Client: The target is a phosphopantetheine-binding protein from Rhizobium, with this sequence: PEGEAYARRSYEAPQGEVEQALAAIWTELLGLEQVSRHDHFFELGGHSLLAMRLLSRLKDEIVFSIELSTIFKNPTLSDLARELIIIFLSKNINQRKTPSVDLVSEE

The starting nanobody, numbered sequentially along its chain, is: EVQLVESGGGLVQAGGSLRLSCVASGITISKLRTAWYRQPPGNERDWVATIVLDLTDYADSVKGRFTVSRDNAKNTLYLQMNSLEPEDTATYYCWDKKRDIWGQGTLVTVSS

Here is the predicted structure of the unmutated complex.
């Protein structure tokens, strides 16, 4: 089938740990065995409910809190990973405050 | 059950190097957002470095001298400290952001 060959023309494995972590989540949510770094979440069968589950998984598993719109604006695996990296760097610049450590009596 | 245990601290002369370890138990460190903090004597804890997956960031005072890394097979976070200065003297702690847990700390003393 020409569609199958066309769809897998440019397969490229996820690169780096951010893309690999995203790929693991995407394969579970979408019911796939693997994803290319060039694959598009919504073209692979993603939709708003699955995007919300992706957001929850990112927060719970790798402690990235992002807006749902970030997924829609960056729907390929590699683009989303790049955006997560940008968010990580931006938040660290603005969040170098020490967490409170005067919690001995409270915790 | 869940613990972080730092080790590798000690006395070192200025210009020397040390590698600190933070061994996690009861949790898998590979996907955690973890950080090193340090508390100089009589002062507040200061952020040193953060690692999430393969992303790292450092406080300006340690950039180029300190490197954070992780060995997932050993469930261990490392802090390689080079070109140590007396102002690096502090108790160093590792911290897991998700669970807000700290290790007990390991003392680093840098003599002039």
């Amino acid at each position: 089938p020409e569609g199958e060959a066309y769809a897998r023309r440019s397969y490229e494995a996820p690169q780096g740990e951010v893309e690999q972590a995203l790929a693991a989540i995407w394969t579970e949510l979408l019911g796939l065995e693997q994803v290319s770094r060039h694959d598009h979440f919504f073209e692979l069968g993603g939709h708003s409910l699955l995007a919300m589950r992706l957001l929850s998984r990112l927060k719970d598993e790798i402690v990235f809190s992002i807006e749902l719109s970030t997924i829609f604006k960056n729907p390929t695996l590699s683009d989303l990973a790049r955006e997560l990296i940008i968010i990580f760097l931006s938040k660290n610049i603005n969040q170098r405050k020490t967490p409170s450590v005067d919690l001995v009596s409270e915790e | 059950e869940v613990q972080l245990v730092e080790s590798g601290g000690g006395l070192v002369q200025a210009g020397g190097s040390l590698r600190l370890s933070c061994v996690a138990s009861g949790i898998t460190i590979s996907k955690l957002r973890t950080a090193w903090y340090r508390q100089p004597p009589g002062n507040e804890r200061d952020w040193v470095a953060t690692i999430v997956l393969d992303l790292t960031d450092y406080a300006d005072s340690v950039k180029g001298r300190f490197t954070v890394s992780r060995d997932n097979a050993k469930n261990t976070l490392y802090l390689q400290m080079n070109s140590l200065e007396p102002e690096d003297t502090a108790t160093y702690y590792c911290w897991d952001k998700k669970r807000d847990i700290w290790g007990q700390g390991t003392l680093v003393t840098v003599s002039s």

Consultant: Every structure and binding outcome here is a prediction from modeled complexes, not a measurement.

Client: What does Lys31Ile/Asp57Gly do to the nanobody?

Consultant: Predicted binding is sharply reduced. In CDR1, Lys31 forms a salt bridge with target Glu61 and rests on Ile62, while Asp57 in CDR2 lies against target Phe88 and Asn92. Isoleucine cannot pair charges and glycine has no side chain, so either could be responsible. The variant has no reliable placement, and the starting design remains the template, our best so far.

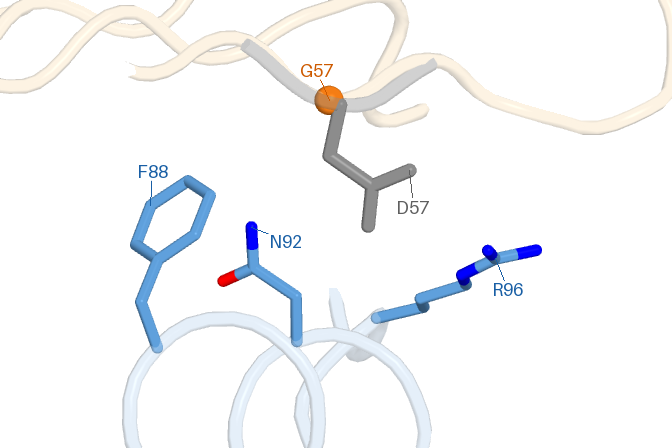
Asp57Gly is laid onto the template's pose near target Phe88, Asn92 and Arg96, with the old side chain gray, the new orange and target residues blue. These views use one predicted model apiece and draw its polar contacts as dashes; the text goes by what most predictions agree on, which may be fewer bonds.

Client: How about Asp54Leu/Leu55Lys in CDR2?

Consultant: Predicted binding falls steeply. Asp54 hydrogen-bonds to the backbone of target Glu17, which a leucine side chain cannot do. Leu55 sits against the target's hydrophobic Val18, Ile85 and Phe88, probably poor surroundings for charged lysine. The new contacts are uncertain.

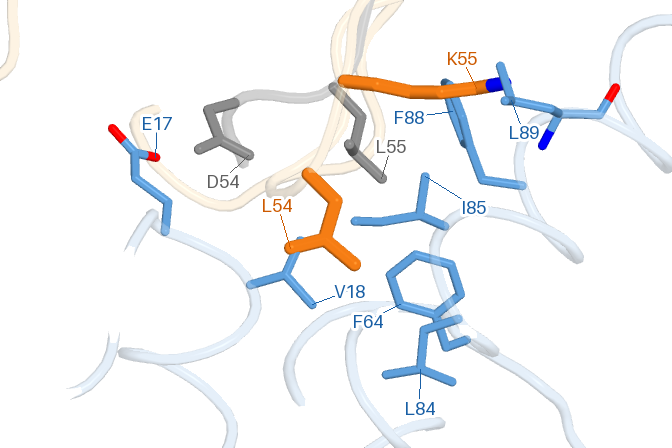
Asp54Leu/Leu55Lys is overlaid on the template's pose beside target Glu17, Val18, Ile85 and Phe88.

Client: And Asp57Glu/Lys98Leu?

Consultant: Predicted binding is greatly reduced, with no dependable binding geometry. Glutamate lengthens the acidic side chain beside target Phe88, and leucine replaces a CDR3 lysine that hydrogen-bonds to the backbone of target Asp60. Their effects cannot be separated.

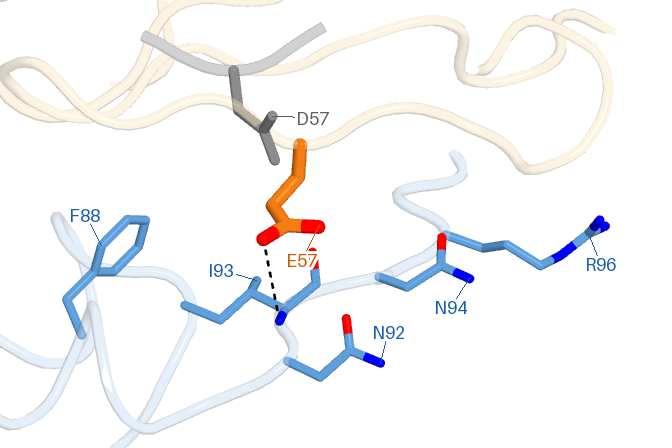
Asp57Glu appears with target Phe88, Asn92 and Arg96.

Client: What happens with Lys98Asn/Asp100Lys in CDR3?

Consultant: Predicted binding is essentially unchanged, so the template stays. Position 98 trades its hydrogen bond to target Asp60 for packing against target Val63, and position 100 makes no lasting contact with either charge. That hydrogen bond therefore seems replaceable.

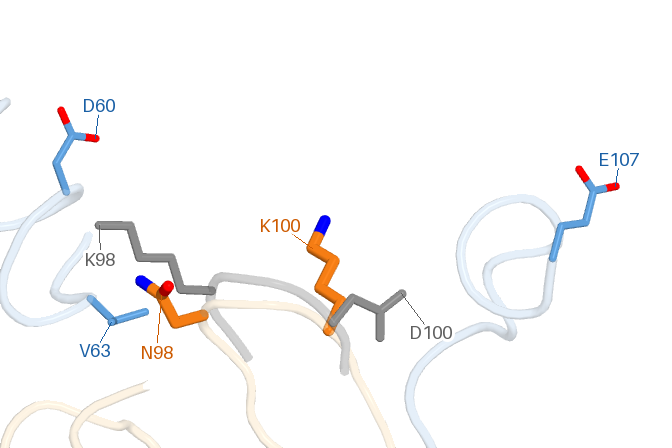
Lys98Asn/Asp100Lys is drawn with target Asp60, Val63 and Glu107.

Client: What about Leu55Glu/Asp100Pro?

Consultant: Predicted binding drops heavily, and the complex is unresolved. Like lysine, glutamate brings a charge to the hydrophobic patch of target Val18, Ile85 and Phe88, where shedding water would be costly. Asp100 has no steady contact to lose, though proline could distort CDR3.

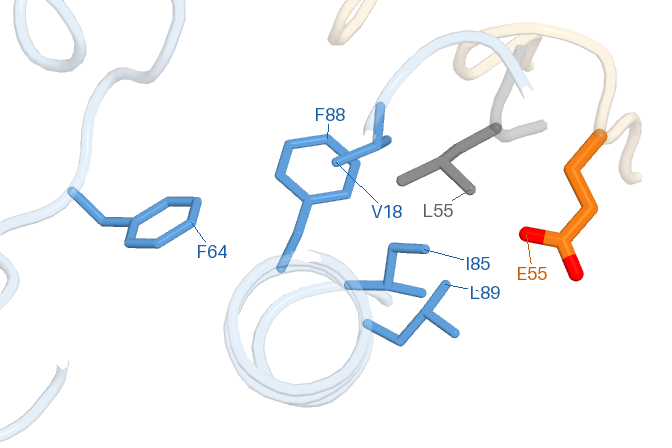
Leu55Glu is shown among target Val18, Ile85 and Phe88.

Client: How does Asp57Thr/Ala59Tyr fare?

Consultant: It is predicted to bind far less well, without a trustworthy pose. Threonine branches close to the backbone and may fit poorly against target Phe88 and Asn92. Ala59 only grazes target Arg96, but a bulky tyrosine there could crowd the interface.

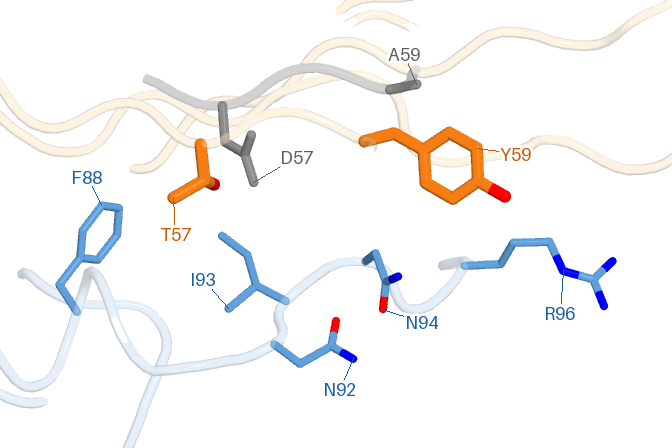
Asp57Thr/Ala59Tyr appears near target Phe88, Asn92 and Arg96.

Client: And Val52Ser/Tyr58Met, also in CDR2?

Consultant: The predicted loss of binding is large. Val52 rests on the rings of target Phe64 and Phe88, whereas Tyr58 hardly reaches target Arg96. Small, polar serine would cover those rings poorly, making it the likelier cause, although no reliable pose confirms this.

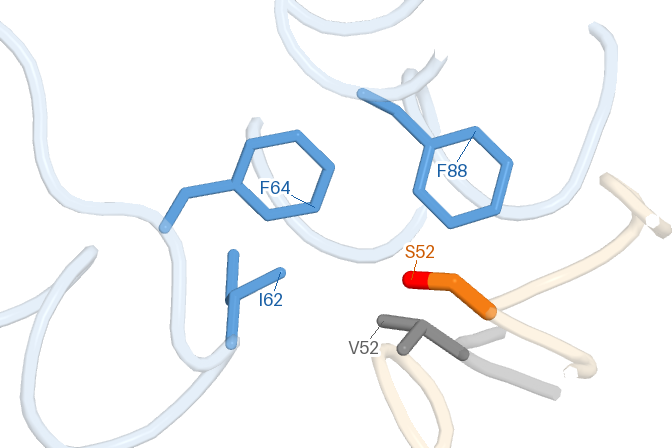
Val52Ser is drawn with target Ile62, Phe64 and Phe88.

Client: What does Val52Trp/Asp57Gly give?

Consultant: Predicted binding is reduced, though less severely than in the other losses so far. Tryptophan is hydrophobic but may be too large beside target Phe64 and Phe88, and glycine again removes the side chain at 57. The placement is too uncertain to apportion blame.

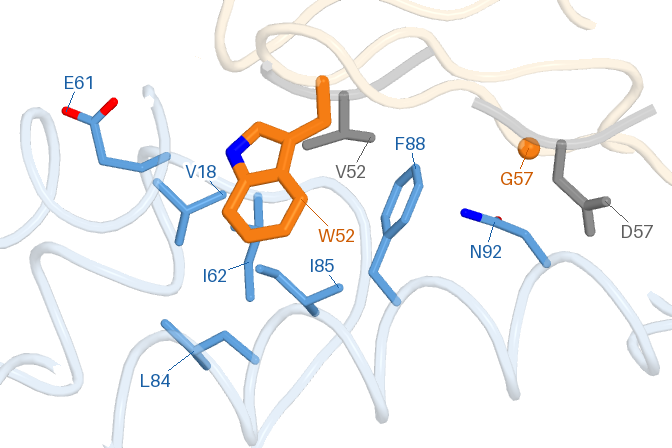
Val52Trp/Asp57Gly is shown with target Val18, Ile62, Phe88 and Asn92.

Client: How about Thr56Ser/Asp57Tyr?

Consultant: Predicted binding is much reduced. Thr56 only brushes target Phe88, so losing its methyl group looks minor. Tyrosine might be too bulky for Asp57's place against target Phe88 and Asn92, but the variant's contacts cannot be established.

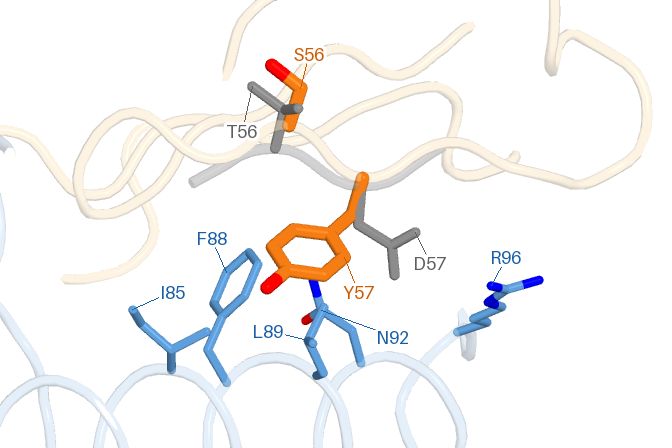
Thr56Ser/Asp57Tyr is laid onto the template's pose near target Phe88, Leu89 and Asn92.

Client: What comes of Ser30Tyr/Asp100Gly?

Consultant: Predicted binding holds about level, and the template stays. At CDR1 position 30, tyrosine merely skims target Glu17, as serine does. Position 100 remains without a stable contact. Both appear tolerant because they lie outside the main interface.

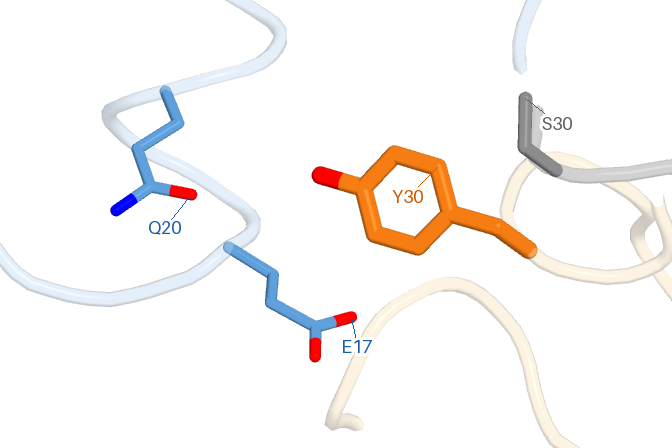
Ser30Tyr appears beside target Glu17 and Gln20.

Client: And Leu53Ala/Asp54Glu?

Consultant: This step strongly reduces predicted binding and leaves the pose unclear. Leu53 reaches target Glu17, Val18, Ala21 and Ile62, a span alanine is too short to cover. Glutamate keeps Asp54's charge, but its extra carbon could misplace the hydrogen bond to target Glu17's backbone.

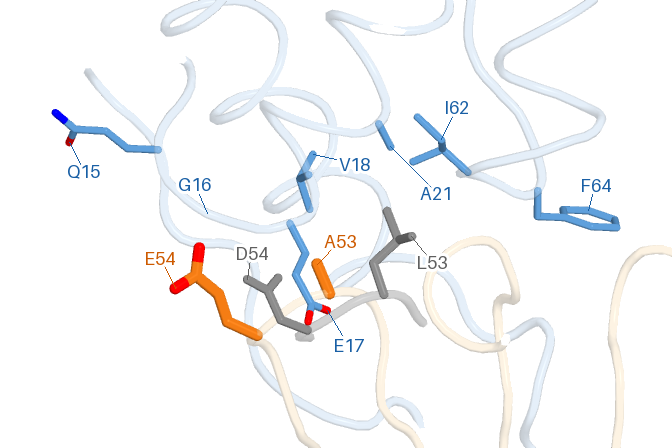
Leu53Ala/Asp54Glu is drawn with target Glu17, Val18, Ala21 and Ile62.

Client: What does Arg33Tyr/Thr34Met do in CDR1?

Consultant: Predicted binding is improved, and this becomes the template. Tyr33 keeps arginine's contact with target Val63 and adds target Ile93, plausibly because a ring suits these hydrophobic neighbors. Position 34 has no steady contact before or after, though methionine could help indirectly. The gain comes despite framework Arg70 losing its salt bridge to target Glu17.

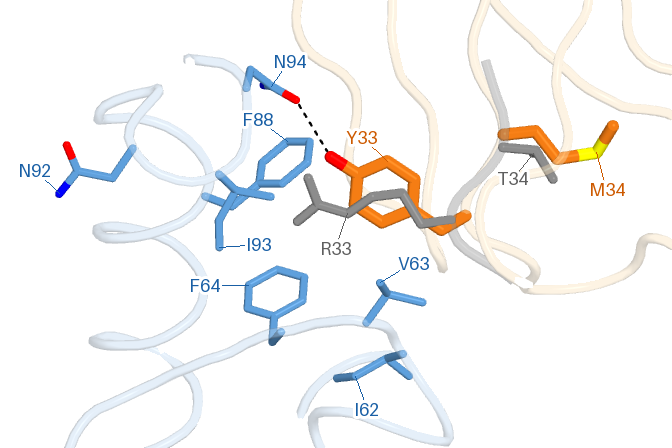
Arg33Tyr/Thr34Met is shown near target Val63, Phe64 and Ile93.

Client: On that template, what about Leu55Ala/Asp100Leu?

Consultant: Predicted binding is far lower, with no settled pose. Alanine adds no charge, but would leave target Val18, Ile85 and Phe88 largely uncovered. Since position 100 has tolerated other changes, the lost bulk at 55 is the likelier explanation.

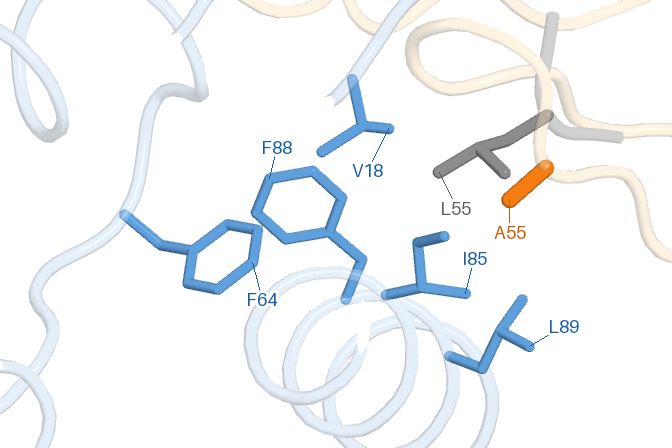
Leu55Ala appears with target Val18, Ile85 and Phe88.

Client: And Leu55Arg/Trp95Tyr?

Consultant: Predicted binding is severely reduced. Arginine is long, but brings a charge to the hydrophobic patch around target Ile85 and Phe88. Tyrosine also shrinks the CDR3 ring that rests on target Pro99. Without a credible pose, both remain suspects.

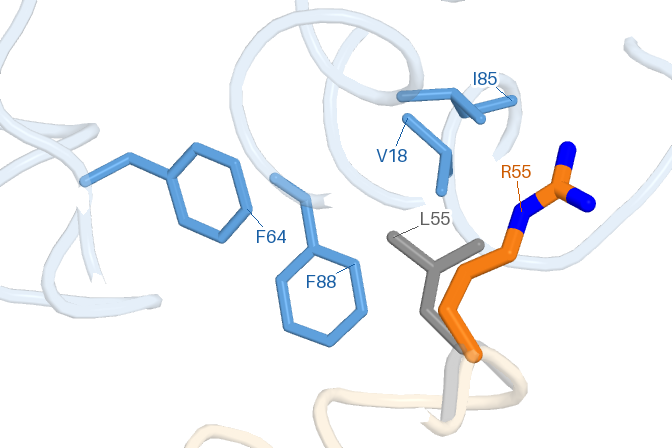
Leu55Arg is overlaid on the template's pose among target Val18, Ile85 and Phe88.

Client: How does Tyr33Pro/Asp57Asn turn out?

Consultant: Predicted binding suffers a large reduction, and the arrangement is uncertain. Proline removes the ring touching target Val63 and Ile93 and may strain the backbone. In this template, Asp57 lies on target Phe88 and hydrogen-bonds to target Asn94. Asparagine keeps its size while dropping its charge, so proline looks the more disruptive mutation.

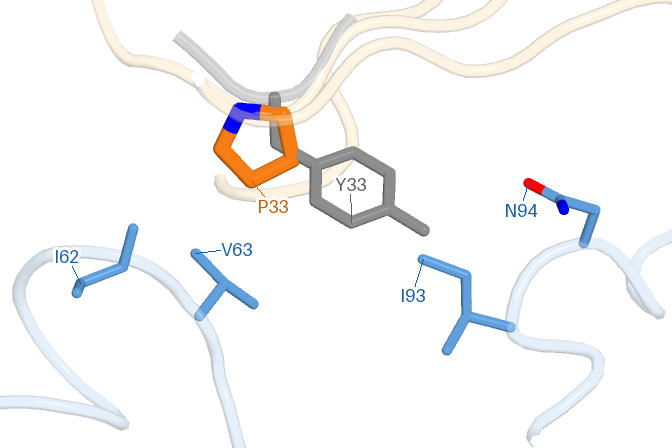
Tyr33Pro is drawn beside target Val63 and Ile93.

Client: What about Leu55Val/Lys98Gln?

Consultant: Predicted binding is again far weaker, with no clear placement. Lys98 now only grazes target Asp60, so suspicion falls on valine. Although hydrophobic, it is shorter than leucine and may not reach across target Val18, Ile85 and Phe88.

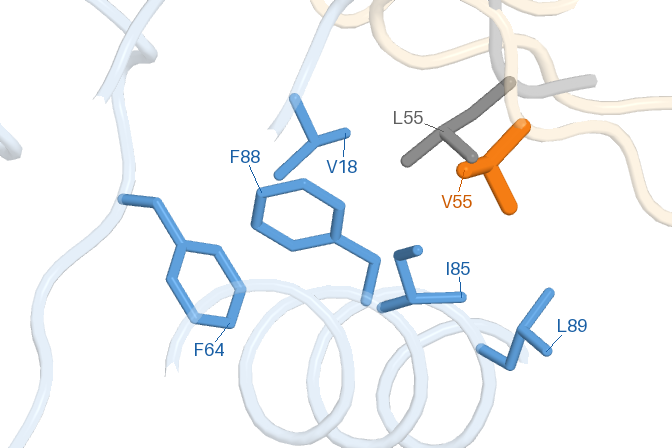
Leu55Val is shown with target Val18, Ile85 and Phe88.

Client: And Val52Leu/Asp57Asn?

Consultant: This step improves predicted binding and becomes the template. Leu52 retains target Phe64 and Phe88 and also reaches Ile62. Asn57 stays on target Phe88 and exchanges the hydrogen bond to Asn94 for one to Leu89's backbone, which an amide can donate; it also packs against Leu89. Framework Asp46 gains a salt bridge with target Arg96. Neither mutation earns sole credit, but asparagine is evidently acceptable here, further implicating proline in Tyr33Pro/Asp57Asn.

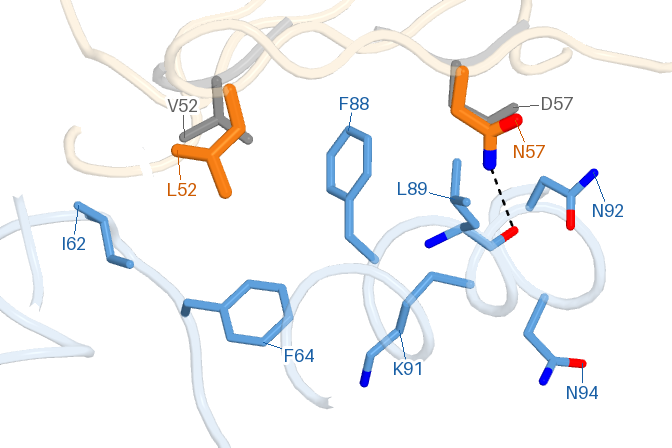
Val52Leu/Asp57Asn appears with target Ile62, Phe64, Phe88 and Leu89.

Client: What does Ser30Ile/Leu32Arg do?

Consultant: Predicted binding is improved, making this the new template. Neither CDR1 position has a lasting target contact before or after. Meanwhile, the nanobody loses Asp46's salt bridge to target Arg96, and Leu52 and Leu53 lose touch with target Ile62. The contacts do not explain this gain.

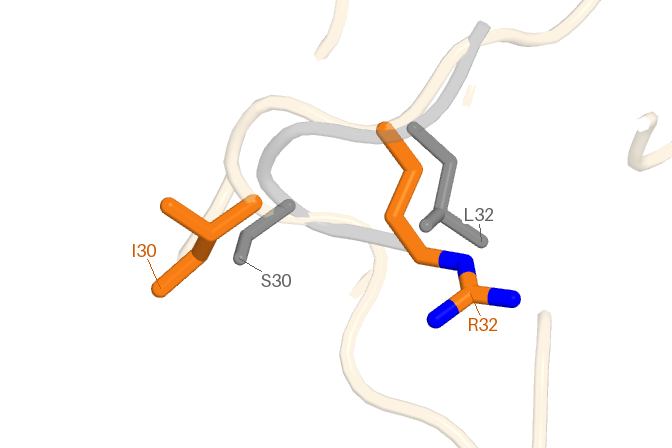
Ser30Ile/Leu32Arg is shown with no target residue close enough to draw.

Client: Which design is best overall?

Consultant: The one carrying Ser30Ile/Leu32Arg/Arg33Tyr/Thr34Met/Val52Leu/Asp57Asn. Its predicted binding is greatly improved over the start, with moderate confidence in the modeled interface.

Its sequence is: EVQLVESGGGLVQAGGSLRLSCVASGITIIKRYMAWYRQPPGNERDWVATILLDLTNYADSVKGRFTVSRDNAKNTLYLQMNSLEPEDTATYYCWDKKRDIWGQGTLVTVSS

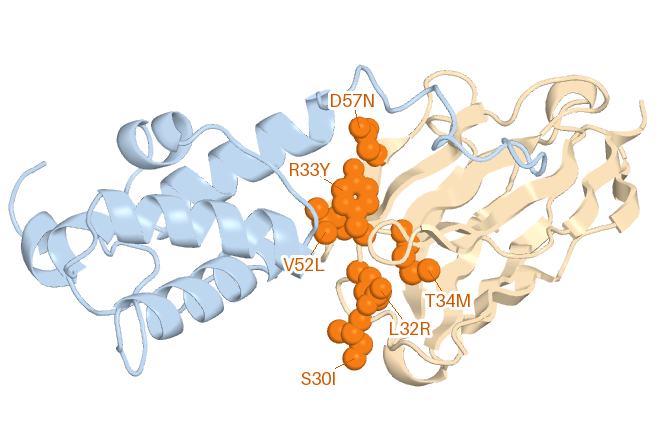
The whole final complex shows the target in pale blue and the nanobody in pale orange, with side chains that differ from the start as orange spheres.

Client: What does this target want from a binder?

Consultant: The predictions favor a CDR2 that covers its hydrophobic surface with medium-sized side chains. Leu52 meets target Phe64 and Phe88, Leu53 meets target Glu17 and Val18, and Leu55 spans target Val18, Ile85 and Phe88. Short polar residues hold the edges: Asp54 hydrogen-bonds to target Glu17's backbone despite the nearby like charge, and Asn57 to target Leu89's backbone.

Outside CDR2, the nanobody's Lys97 and Lys98 rest on target Val63, and framework Arg45 and Trp47 touch target Thr98 and Asn94. The predictions also favor Tyr33 with Met34 and Ile30 with Arg32, though none is among the final design's main contacts. Nanobody positions 30, 98 and 100 accept some variety.

They disfavor charged or smaller residues at 55, shrinking 53, replacing Asp54, serine or tryptophan at 52, proline at 33, and glycine, glutamate, threonine or tyrosine at 57. Because every mutation comes paired, each preference is an inference, with the case for keeping Leu55 the best supported.